Mutating an antibody against a Nocardia protein

The starting design is an antibody Fv modelled against a Regulator of ribonuclease activity B domain-containing protein from Nocardia.

Target: MTGTNTTYEHFIYGPTEQALARVADELTAAGYLVLDPPDFDSWRADRDPGIGWGLTAYGSLDKAFADAGRDDIEAACTKHGARYDGGGCFIAPPNPRD

Starting design: VH: QVQLQESGPGLVKPSETLSLTCTVSGFFNKRARWHWVRQAPGKGLEWLGVILYNGLAFYNTPFTSRLTISVDTSKNQFSLKLSSVTAADTAVYYCARSLGSYLLHWGQGTLVTVSS VL: EIVLTQSPDFQSVTPKEKVTITCRASQSVRDVLHWYQQKPDQSPKLLIKHASTLMSGIPSRFSGSGSGTDFTLTINSLEAEDAATYYCQQQFSPLLTFGQGTKLEIK

This is the structural model for those sequences.
């Protein structure tokens, strides 16, 4: 059986664009791929303003499933008041830049 | 807020193409994923596939040769075409939206019957 | 493909009783396991995300537990309105899968 370079998508939500921008900076420094700036999701904001902003980070499947492999995401989220909403294994290339 | 509505013919002849459209009213978020799920009468839920904002689509294995999902962001719509249908394709078809690994918003569903 | 096997397939239950439904994954899905309720002629409704997080607006009699391969949905004091079919779902792998469903009926 072959290993894969499958991208694992991580979903992060938070109360402000600035909080998520700080998470994005930390995750980029940690080797995650963050292609888009945080964006606003009105239906989440209507339900709970604390989760109205969203961020997606891409990492490897192997790291996401390793022991403690998501600790850096969880720590970055806790540090900046964001919420980690798990991830999904979705075989797709990252969105095009620009 | 976000609402999803399926539309299309309720009756399709065998060997023809089943075609459905899901209209999204509300914010068409670039991070959202747009799914089709079906349910044959008296049966469980069956995931068909998903499409991203940029048009990249992924299909459940049994459907890779017959299923096309497409998106028209200018109309806030995404569509399903399933070719060469048989009676086994008779089902309620749902469109659904995800931002993560779970399907939070569902359309009301539309019954499609494949019959001569 | 990750197969989700629910138990039981069907259960006839009495109001006020505790009901337990299980979902077993063919391989670990960690906590990427979600529960839906579907009433007759209705769309599925998300009850619980990530094994144990109750969705807003869902009665507190519903709870979820588990991780890895073994998951449980519990209804602590069944109400008549809880008669429905319940599904577990994962997307830990790229192929999203549902369990086969558990139908609850009221005696």
């Amino acid at each position: 059986m072959t290993g894969t370079n499958t991208t694992y998508e991580h979903f992060i939500y938070g109360p402000t664009e600035q909080a998520l921008a700080r998470v994005a900076d930390e995750l980029t420094a940690a080797g995650y791929l963050v292609l888009d700036p945080p964006d606003f999701d009105s239906w989440r904001a209507d339900r709970d303003p604390g989760i109205g902003w969203g961020l997606t980070a891409y990492g490897s499947l192997d790291k996401a499933f390793a022991d403690a492999g998501r600790d850096d995401i969880e720590a970055a989220c806790t540090k900046h008041g964001a919420r980690y909403d798990g991830g999904g294994c979705f075989i797709a290339p990252p969105n095009p830049r620009d | 807020q976000v609402q999803l509505q399926e539309s299309g013919p309720g009756l399709v002849k065998p060997s023809e193409t089943l075609s459905l459209t899901c209209t999204v009213s509300g914010f068409f978020n670039k991070r959202a994923r747009w799914h089709w799920v079906r349910q044959a009468p008296g049966k469980g839920l069956e995931w068909l596939g998903v499409i991203l904002y940029n048009g990249l689509a992924f299909y459940n294995t049994p459907f890779t040769s017959r299923l096309t999902i497409s998106v028209d962001t200018s109309k806030n719509q995404f569509s399903l075409k399933l070719s060469s249908v048989t009676a086994a394709d008779t089902a309620v078809y749902y469109c659904a939206r995800s931002l993560g690994s779970y399907l939070l918003h569902w359309g009301q569903g539309t019954l499609v019957t494949v019959s001569s | 493909e990750i197969v989700l096997t629910q138990s039981p397939d069907f259960q006839s239950v009495t109001p006020k009783e505790k009901v337990t439904i299980t979902c077993r994954a063919s391989q670990s899905v960690r906590d990427v396991l979600h529960w839906y309720q579907q009433k007759p002629d209705q769309s599925p409704k998300l009850l619980i995300k990530h094994a144990s997080t109750l969705m807003s607006g869902i009665p507190s009699r519903f709870s979820g537990s588990g991780s890895g391969t073994d998951f449980t949905l519990t209804i602590n004091s069944l109400e008549a309105e809880d008669a429905a079919t319940y599904y577990c779902q994962q997307q830990f792998s790229p192929l999203l899968t549902f369990g086969q469903g558990t139908k609850l009926e009221i005696k």

H: and L: mark the antibody's heavy and light chains, each numbered sequentially; unprefixed residues are the target's. The heavy chain forms salt bridges from H:Arg31 to Asp39, H:Arg33 to Glu9 and H:Arg97 to Asp41, and rests against Trp43. The light chain covers Phe65, pairs L:Lys49 with Asp85 and hydrogen-bonds to the Cys89 backbone. All structures and outcomes here are computed predictions about the interface, not measurements.

1. In CDR-H1, H:Arg31 contacts Asp39, Leu55 and Thr56; in CDR-H3, H:Leu99 leans on Arg44. What happens with asparagine in place of H:Arg31 and phenylalanine in place of H:Leu99? Result: The mutant ties with the start in silico and is set aside. The pose shifts and the Asp39 salt bridge disappears, while H:Phe99 settles against Phe11, Tyr13 and Gly54 through Thr56. Gain and loss may cancel.

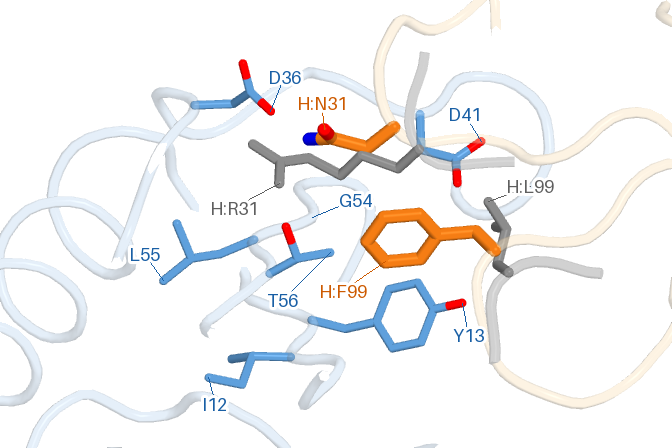
Mutations to H:Asn31 and H:Phe99, with old side chains gray, new ones orange and target residues, including Tyr13 and Leu55, blue. Here and below, any dashes link polar atoms that lie close in one sampled model; the text goes by what most predictions agree on, which may be fewer bonds.

2. H:Phe27 grazes Phe40 and Ser42, while L:Arg30 lies against Phe65 and hydrogen-bonds to its backbone. How about leucine in place of H:Phe27 and lysine in place of L:Arg30? Result: This pair underperforms the start in silico. In a shifted pose, H:Leu27 meets Asp41, and L:Lys30 touches Phe65 without the hydrogen bond. That loss, and reduced packing on Phe11 and Trp43, may be responsible.

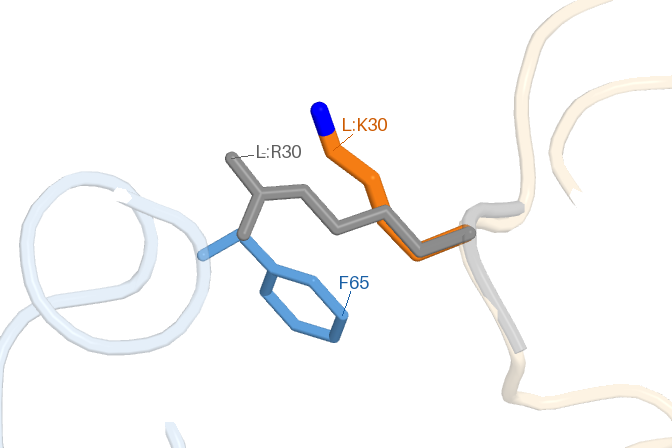
The mutation to L:Lys30 beside Phe65, with the old binder overlaid on the new pose.

3. H:Phe58, in CDR-H2, touches Ile91, and H:Leu99 touches Arg44. What comes of tyrosine in place of each? Result: In silico it is a draw, so the start stays. H:Tyr58 extends to Ala92 and Pro93, and H:Tyr99 adds Tyr13, but the pose moves and H:Arg33 leaves Phe11, perhaps offsetting those gains.

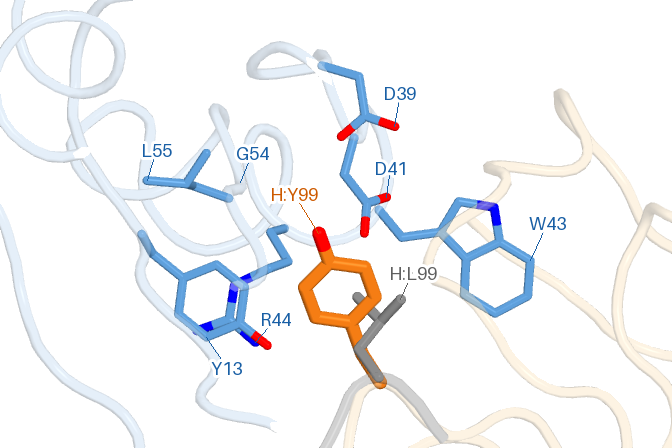
The mutation to H:Tyr99 with Tyr13 and Arg44.

4. H:Asn29 skims the Asp39 to Asp41 loop, H:Arg97 engages Asp41 and Trp43, and L:Ser56 has no lasting contact. What follows from leucine in place of H:Asn29, tyrosine in place of H:Arg97 and lysine in place of L:Ser56? Result: The mutant underperforms the start in silico. H:Leu29 rests on Asp41 and L:Lys56 remains free. H:Tyr97 keeps Trp43 but cannot form the salt bridge, a plausible cause.

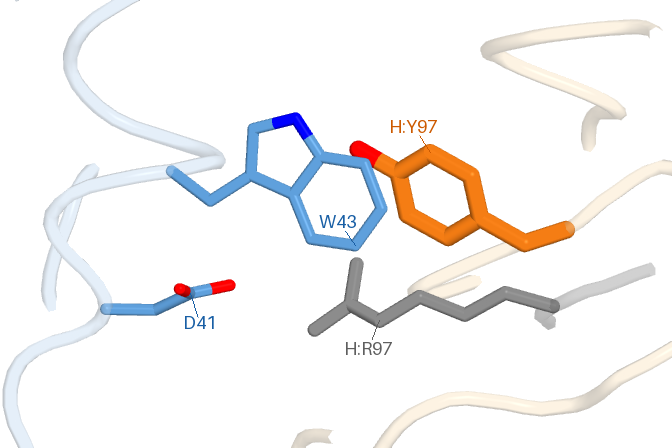
The mutation to H:Tyr97 with Asp41 and Trp43.

5. H:Asn29 borders the Asp39 loop, and H:Arg33 pairs with Glu9 while touching Phe11 and Phe90. How does aspartate in place of H:Asn29 fare with lysine in place of H:Arg33? Result: In silico it underperforms the start by a wide margin. No reliable pose emerges. Repulsion of H:Asp29 by Asp39 and Asp41 is a reasonable guess, though this mutant cannot separate the two mutations.

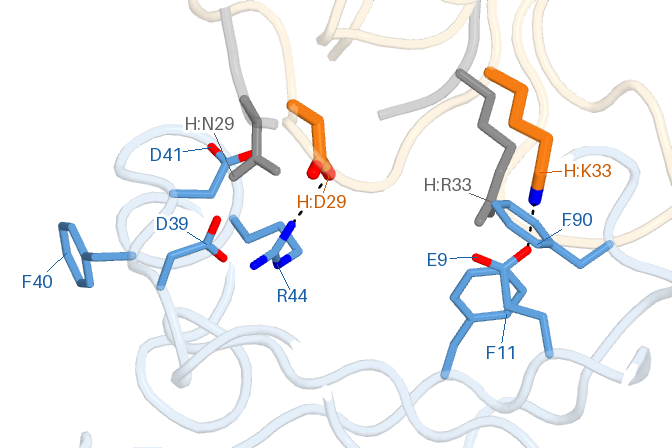
Mutations to H:Asp29 and H:Lys33 with Glu9, Asp39 and Asp41.

6. At those same sites, by Asp39 and Glu9, what about tyrosine in place of H:Asn29 and alanine in place of H:Ala33's predecessor, H:Arg33? Result: Against the start, the mutant underperforms in silico. H:Tyr29 hydrogen-bonds to Asp39, but H:Ala33 holds no steady contact and H:Leu52 leaves Phe90. Losing the Glu9 salt bridge and nearby packing probably outweighs the gain.

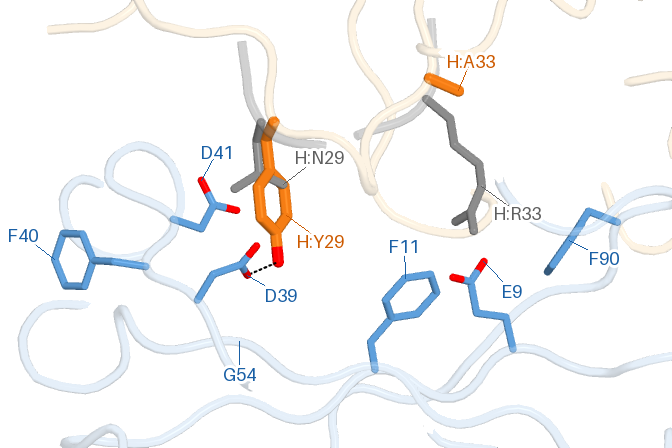
Mutations to H:Tyr29 and H:Ala33 with Glu9, Asp39 and Phe90.

7. L:Arg30, in CDR-L1, lies on Phe65 and bonds to its backbone. What does tyrosine in place of L:Arg30 do? Result: It outperforms the start in silico and becomes the best design so far. The pose shifts and the hydrogen bond goes, but L:Tyr30 covers both Leu61 and Phe65. An aromatic ring seems to suit this hydrophobic, helical patch.

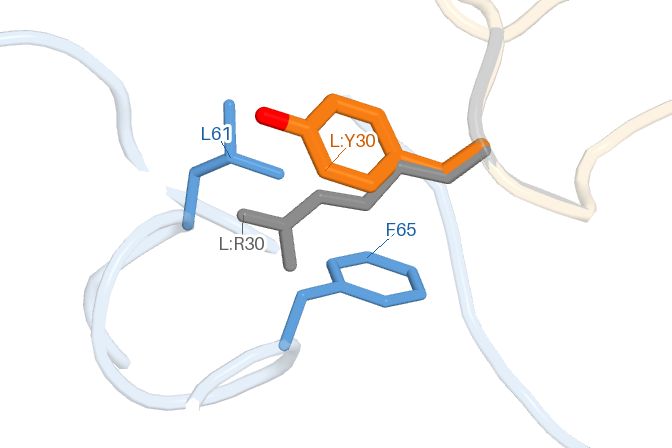
The mutation to L:Tyr30 with Leu61 and Phe65, the old binder overlaid on the new pose.

8. H:Gly100 brushes Phe11, H:Leu104 brushes Arg47, and L:Asp31 sits against Phe65. What of histidine in place of H:Gly100, tyrosine in place of H:Leu104 and arginine in place of L:Asp31? Result: The trio badly underperforms mutant 7 in silico. Every replacement is larger, so crowding is possible, but there is no trustworthy pose to show a cause.

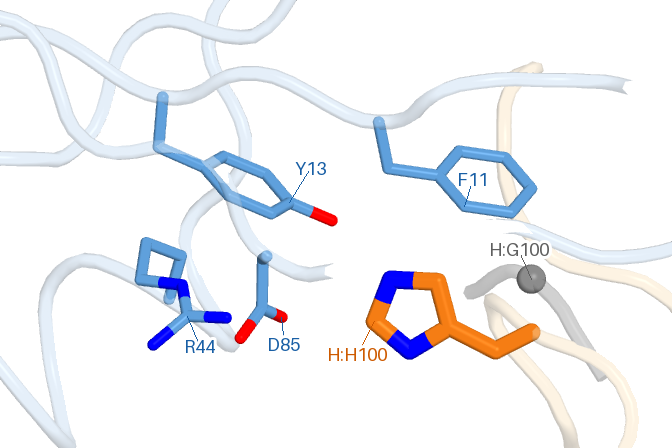
The mutation to H:His100 with Phe11, Tyr13 and Asp85.

9. H:Arg31 pairs with Asp39, while H:Ser101 and L:Ser56 just reach Gly87 and Arg47, respectively. How do glutamate in place of H:Arg31, arginine in place of H:Ser101 and aspartate in place of L:Ser56 fare? Result: They match mutant 7 in silico and are not kept. H:Arg101 pairs with Glu9, and L:Asp56 stays peripheral. H:Glu31 pairs with Arg44 but sits near the like-charged Asp39, which may cancel the benefits.

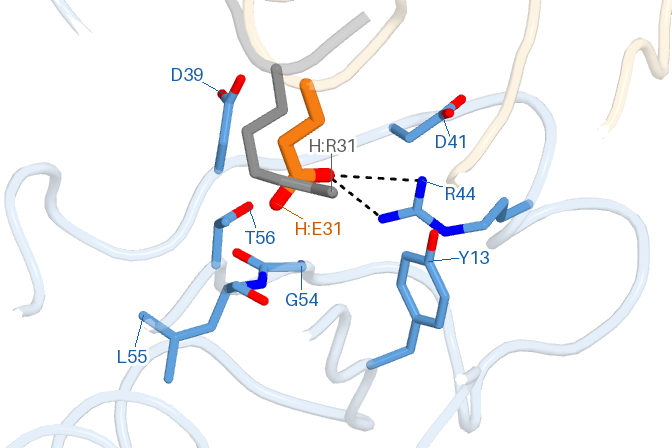
The mutation to H:Glu31 with Asp39 and Arg44.

10. L:Leu96, in CDR-L3, has no consistent target contact. What is the effect of lysine in place of L:Leu96? Result: Little changes in silico, and mutant 7 stays. L:Lys96 only grazes Cys89, apparently finding no partner for its charge.

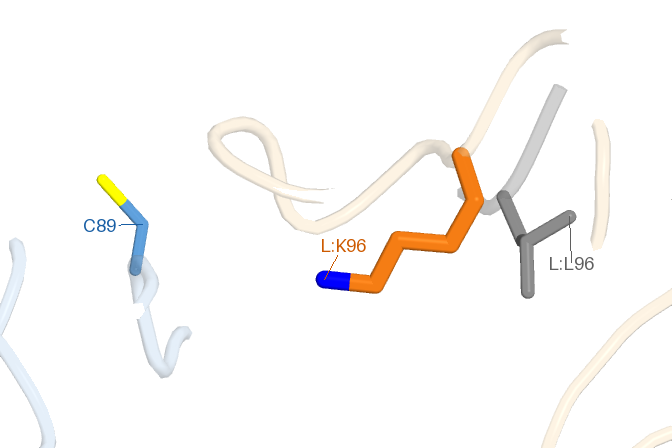
The mutation to L:Lys96 with Cys89.

11. H:Arg33 engages Glu9 and Phe90, L:Asp31 touches Phe65, and L:Pro94 touches Phe90. What happens with leucine in place of all three? Result: The mutant severely underperforms mutant 7 in silico. It cannot be placed with confidence. Removing the charge that faces Glu9 may contribute, as in mutant 6, but the other mutations could too.

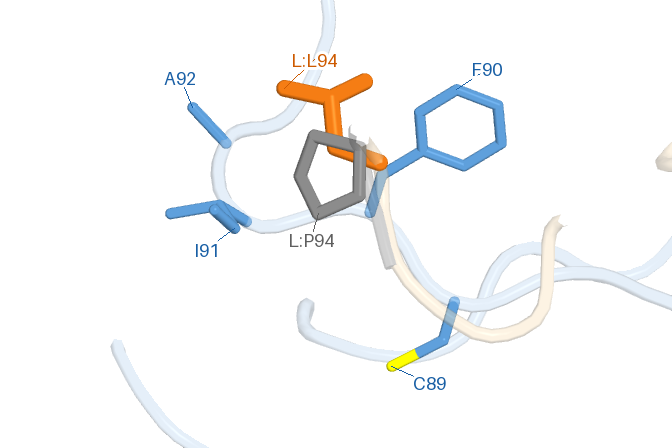
The mutation to L:Leu94 with Cys89, Phe90 and Ile91.

12. H:Ser101 skims Gly87, and L:Pro94 rests on Phe90. What about tyrosine in place of H:Ser101 and leucine in place of L:Pro94? Result: Level with mutant 7 in silico, the pair is dropped. H:Tyr101 hydrogen-bonds to Glu9 and meets Phe11 and Phe90, while L:Leu94 retains Phe90. However, L:Phe92 loses its backbone bond to Cys89, possibly evening things out.

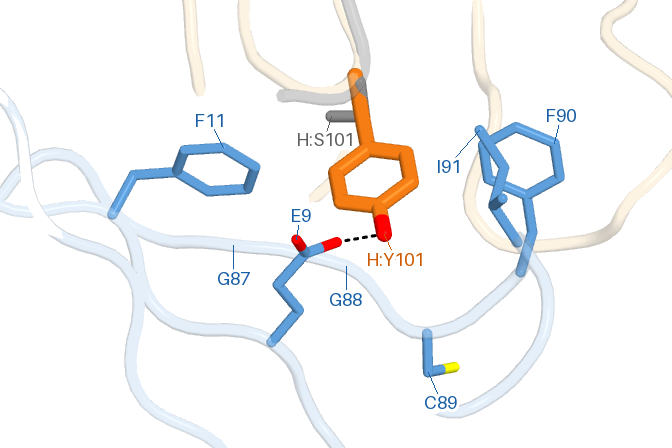
The mutation to H:Tyr101 with Glu9, Phe11 and Phe90.

13. H:Asn29 now bonds to the Phe40 backbone, H:Arg33 engages Glu9 and Phe90, and H:Gly100 brushes Phe11. What comes of serine in place of H:Asn29, lysine in place of H:Arg33 and serine in place of H:Gly100? Result: This combination outperforms mutant 7 in silico and is carried forward. H:Ser29 hydrogen-bonds to Asp39, and H:Lys33 preserves the arginine's contacts. H:Ser100 fits against Phe11 and bonds to the backbones of Asp85 and Gly87. These bonds may help, though no mutation is isolated. The tolerated lysine points suspicion at H:Asp29 in mutant 5.

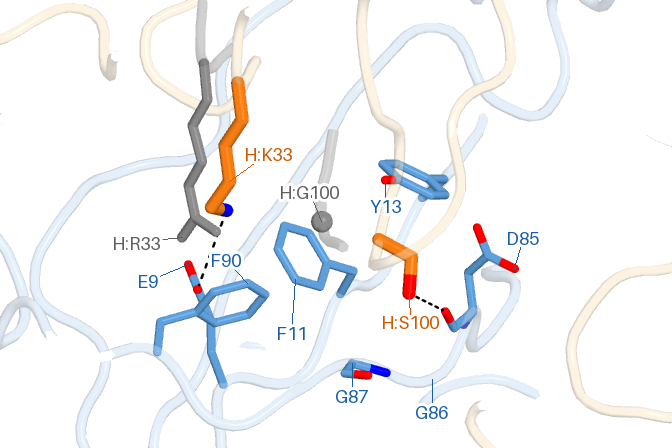
Mutations to H:Ser100 and H:Lys33 with Glu9, Phe11, Asp85 and Gly87.

14. H:Phe58 lies against Ile91, and L:Gln91 against Phe90. How does tyrosine in place of H:Phe58 fare with asparagine in place of L:Gln91? Result: In silico the pair outperforms mutant 13, becoming the best design so far. Both positions keep their partners, so the contacts do not explain the gain.

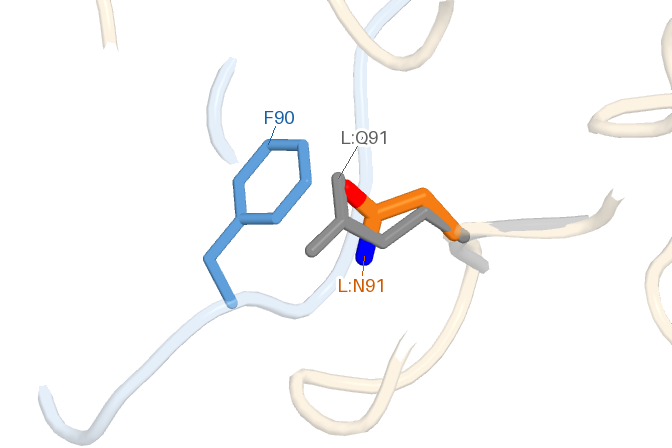
The mutation to L:Asn91 with Phe90.

15. H:Arg31 pairs with Asp39 and bonds to the backbones of Asp36, Pro37 and Gly54; H:Lys33 pairs with Glu9. What follows from leucine in place of H:Arg31 and asparagine in place of H:Lys33? Result: The mutant greatly underperforms mutant 14 in silico. Its pose is uncertain, plausibly because neither neutral side chain can form the old salt bridge.

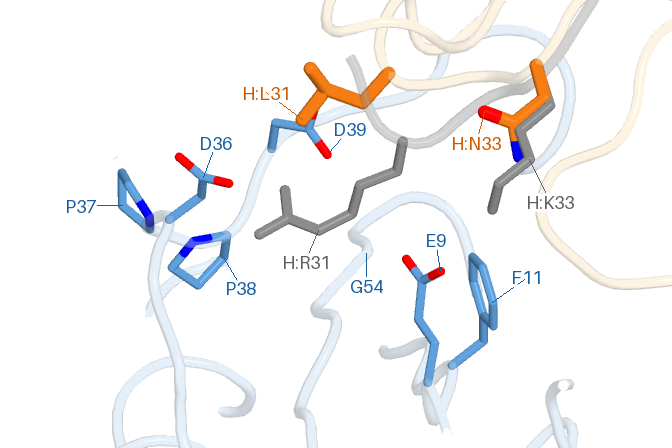
Mutations to H:Leu31 and H:Asn33, overlaid on the earlier pose, with Glu9 and Asp39.

The overall best is mutant 14, which far outperforms the start in silico and has a confidently predicted interface. It carries H:Ser29, H:Lys33, H:Tyr58, H:Ser100, L:Tyr30 and L:Asn91.

Final design: VH: QVQLQESGPGLVKPSETLSLTCTVSGFFSKRAKWHWVRQAPGKGLEWLGVILYNGLAYYNTPFTSRLTISVDTSKNQFSLKLSSVTAADTAVYYCARSLSSYLLHWGQGTLVTVSS VL: EIVLTQSPDFQSVTPKEKVTITCRASQSVYDVLHWYQQKPDQSPKLLIKHASTLMSGIPSRFSGSGSGTDFTLTINSLEAEDAATYYCQQNFSPLLTFGQGTKLEIK

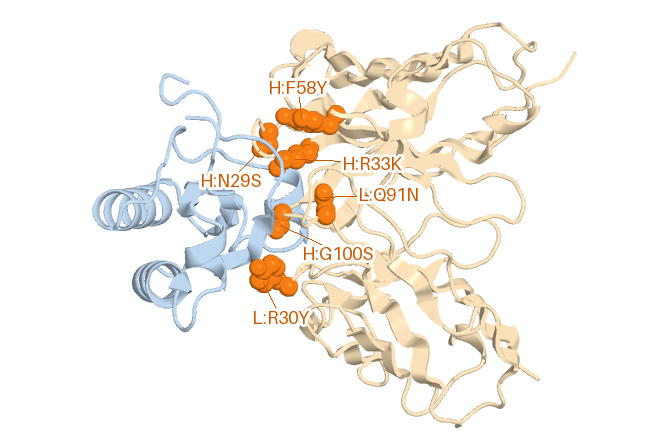
The final complex, with the target pale blue, the binder pale orange and the mutated side chains as orange spheres.

The predictions favor positive side chains facing this target's acids: H:Arg31 at Asp39, lysine or arginine at H:33 for Glu9, H:Arg97 at Asp41 and the unvaried L:Lys49 at Asp85. Hydrophobic patches take rings, with L:Tyr30 on Phe65, L:Phe92 on Leu61 and Cys89, H:Tyr58 on Ile91 and H:His105 on Trp43. Small hydrogen-bonding side chains appear to suit H:29 and H:100.

Judging from combined mutations, the predictions disfavor removing the charge at H:33 or H:97, placing an acid at H:29 and possibly adding bulk around H:100. Larger side chains at H:99 and H:101 add contacts but bring no net predicted gain in the combinations tried.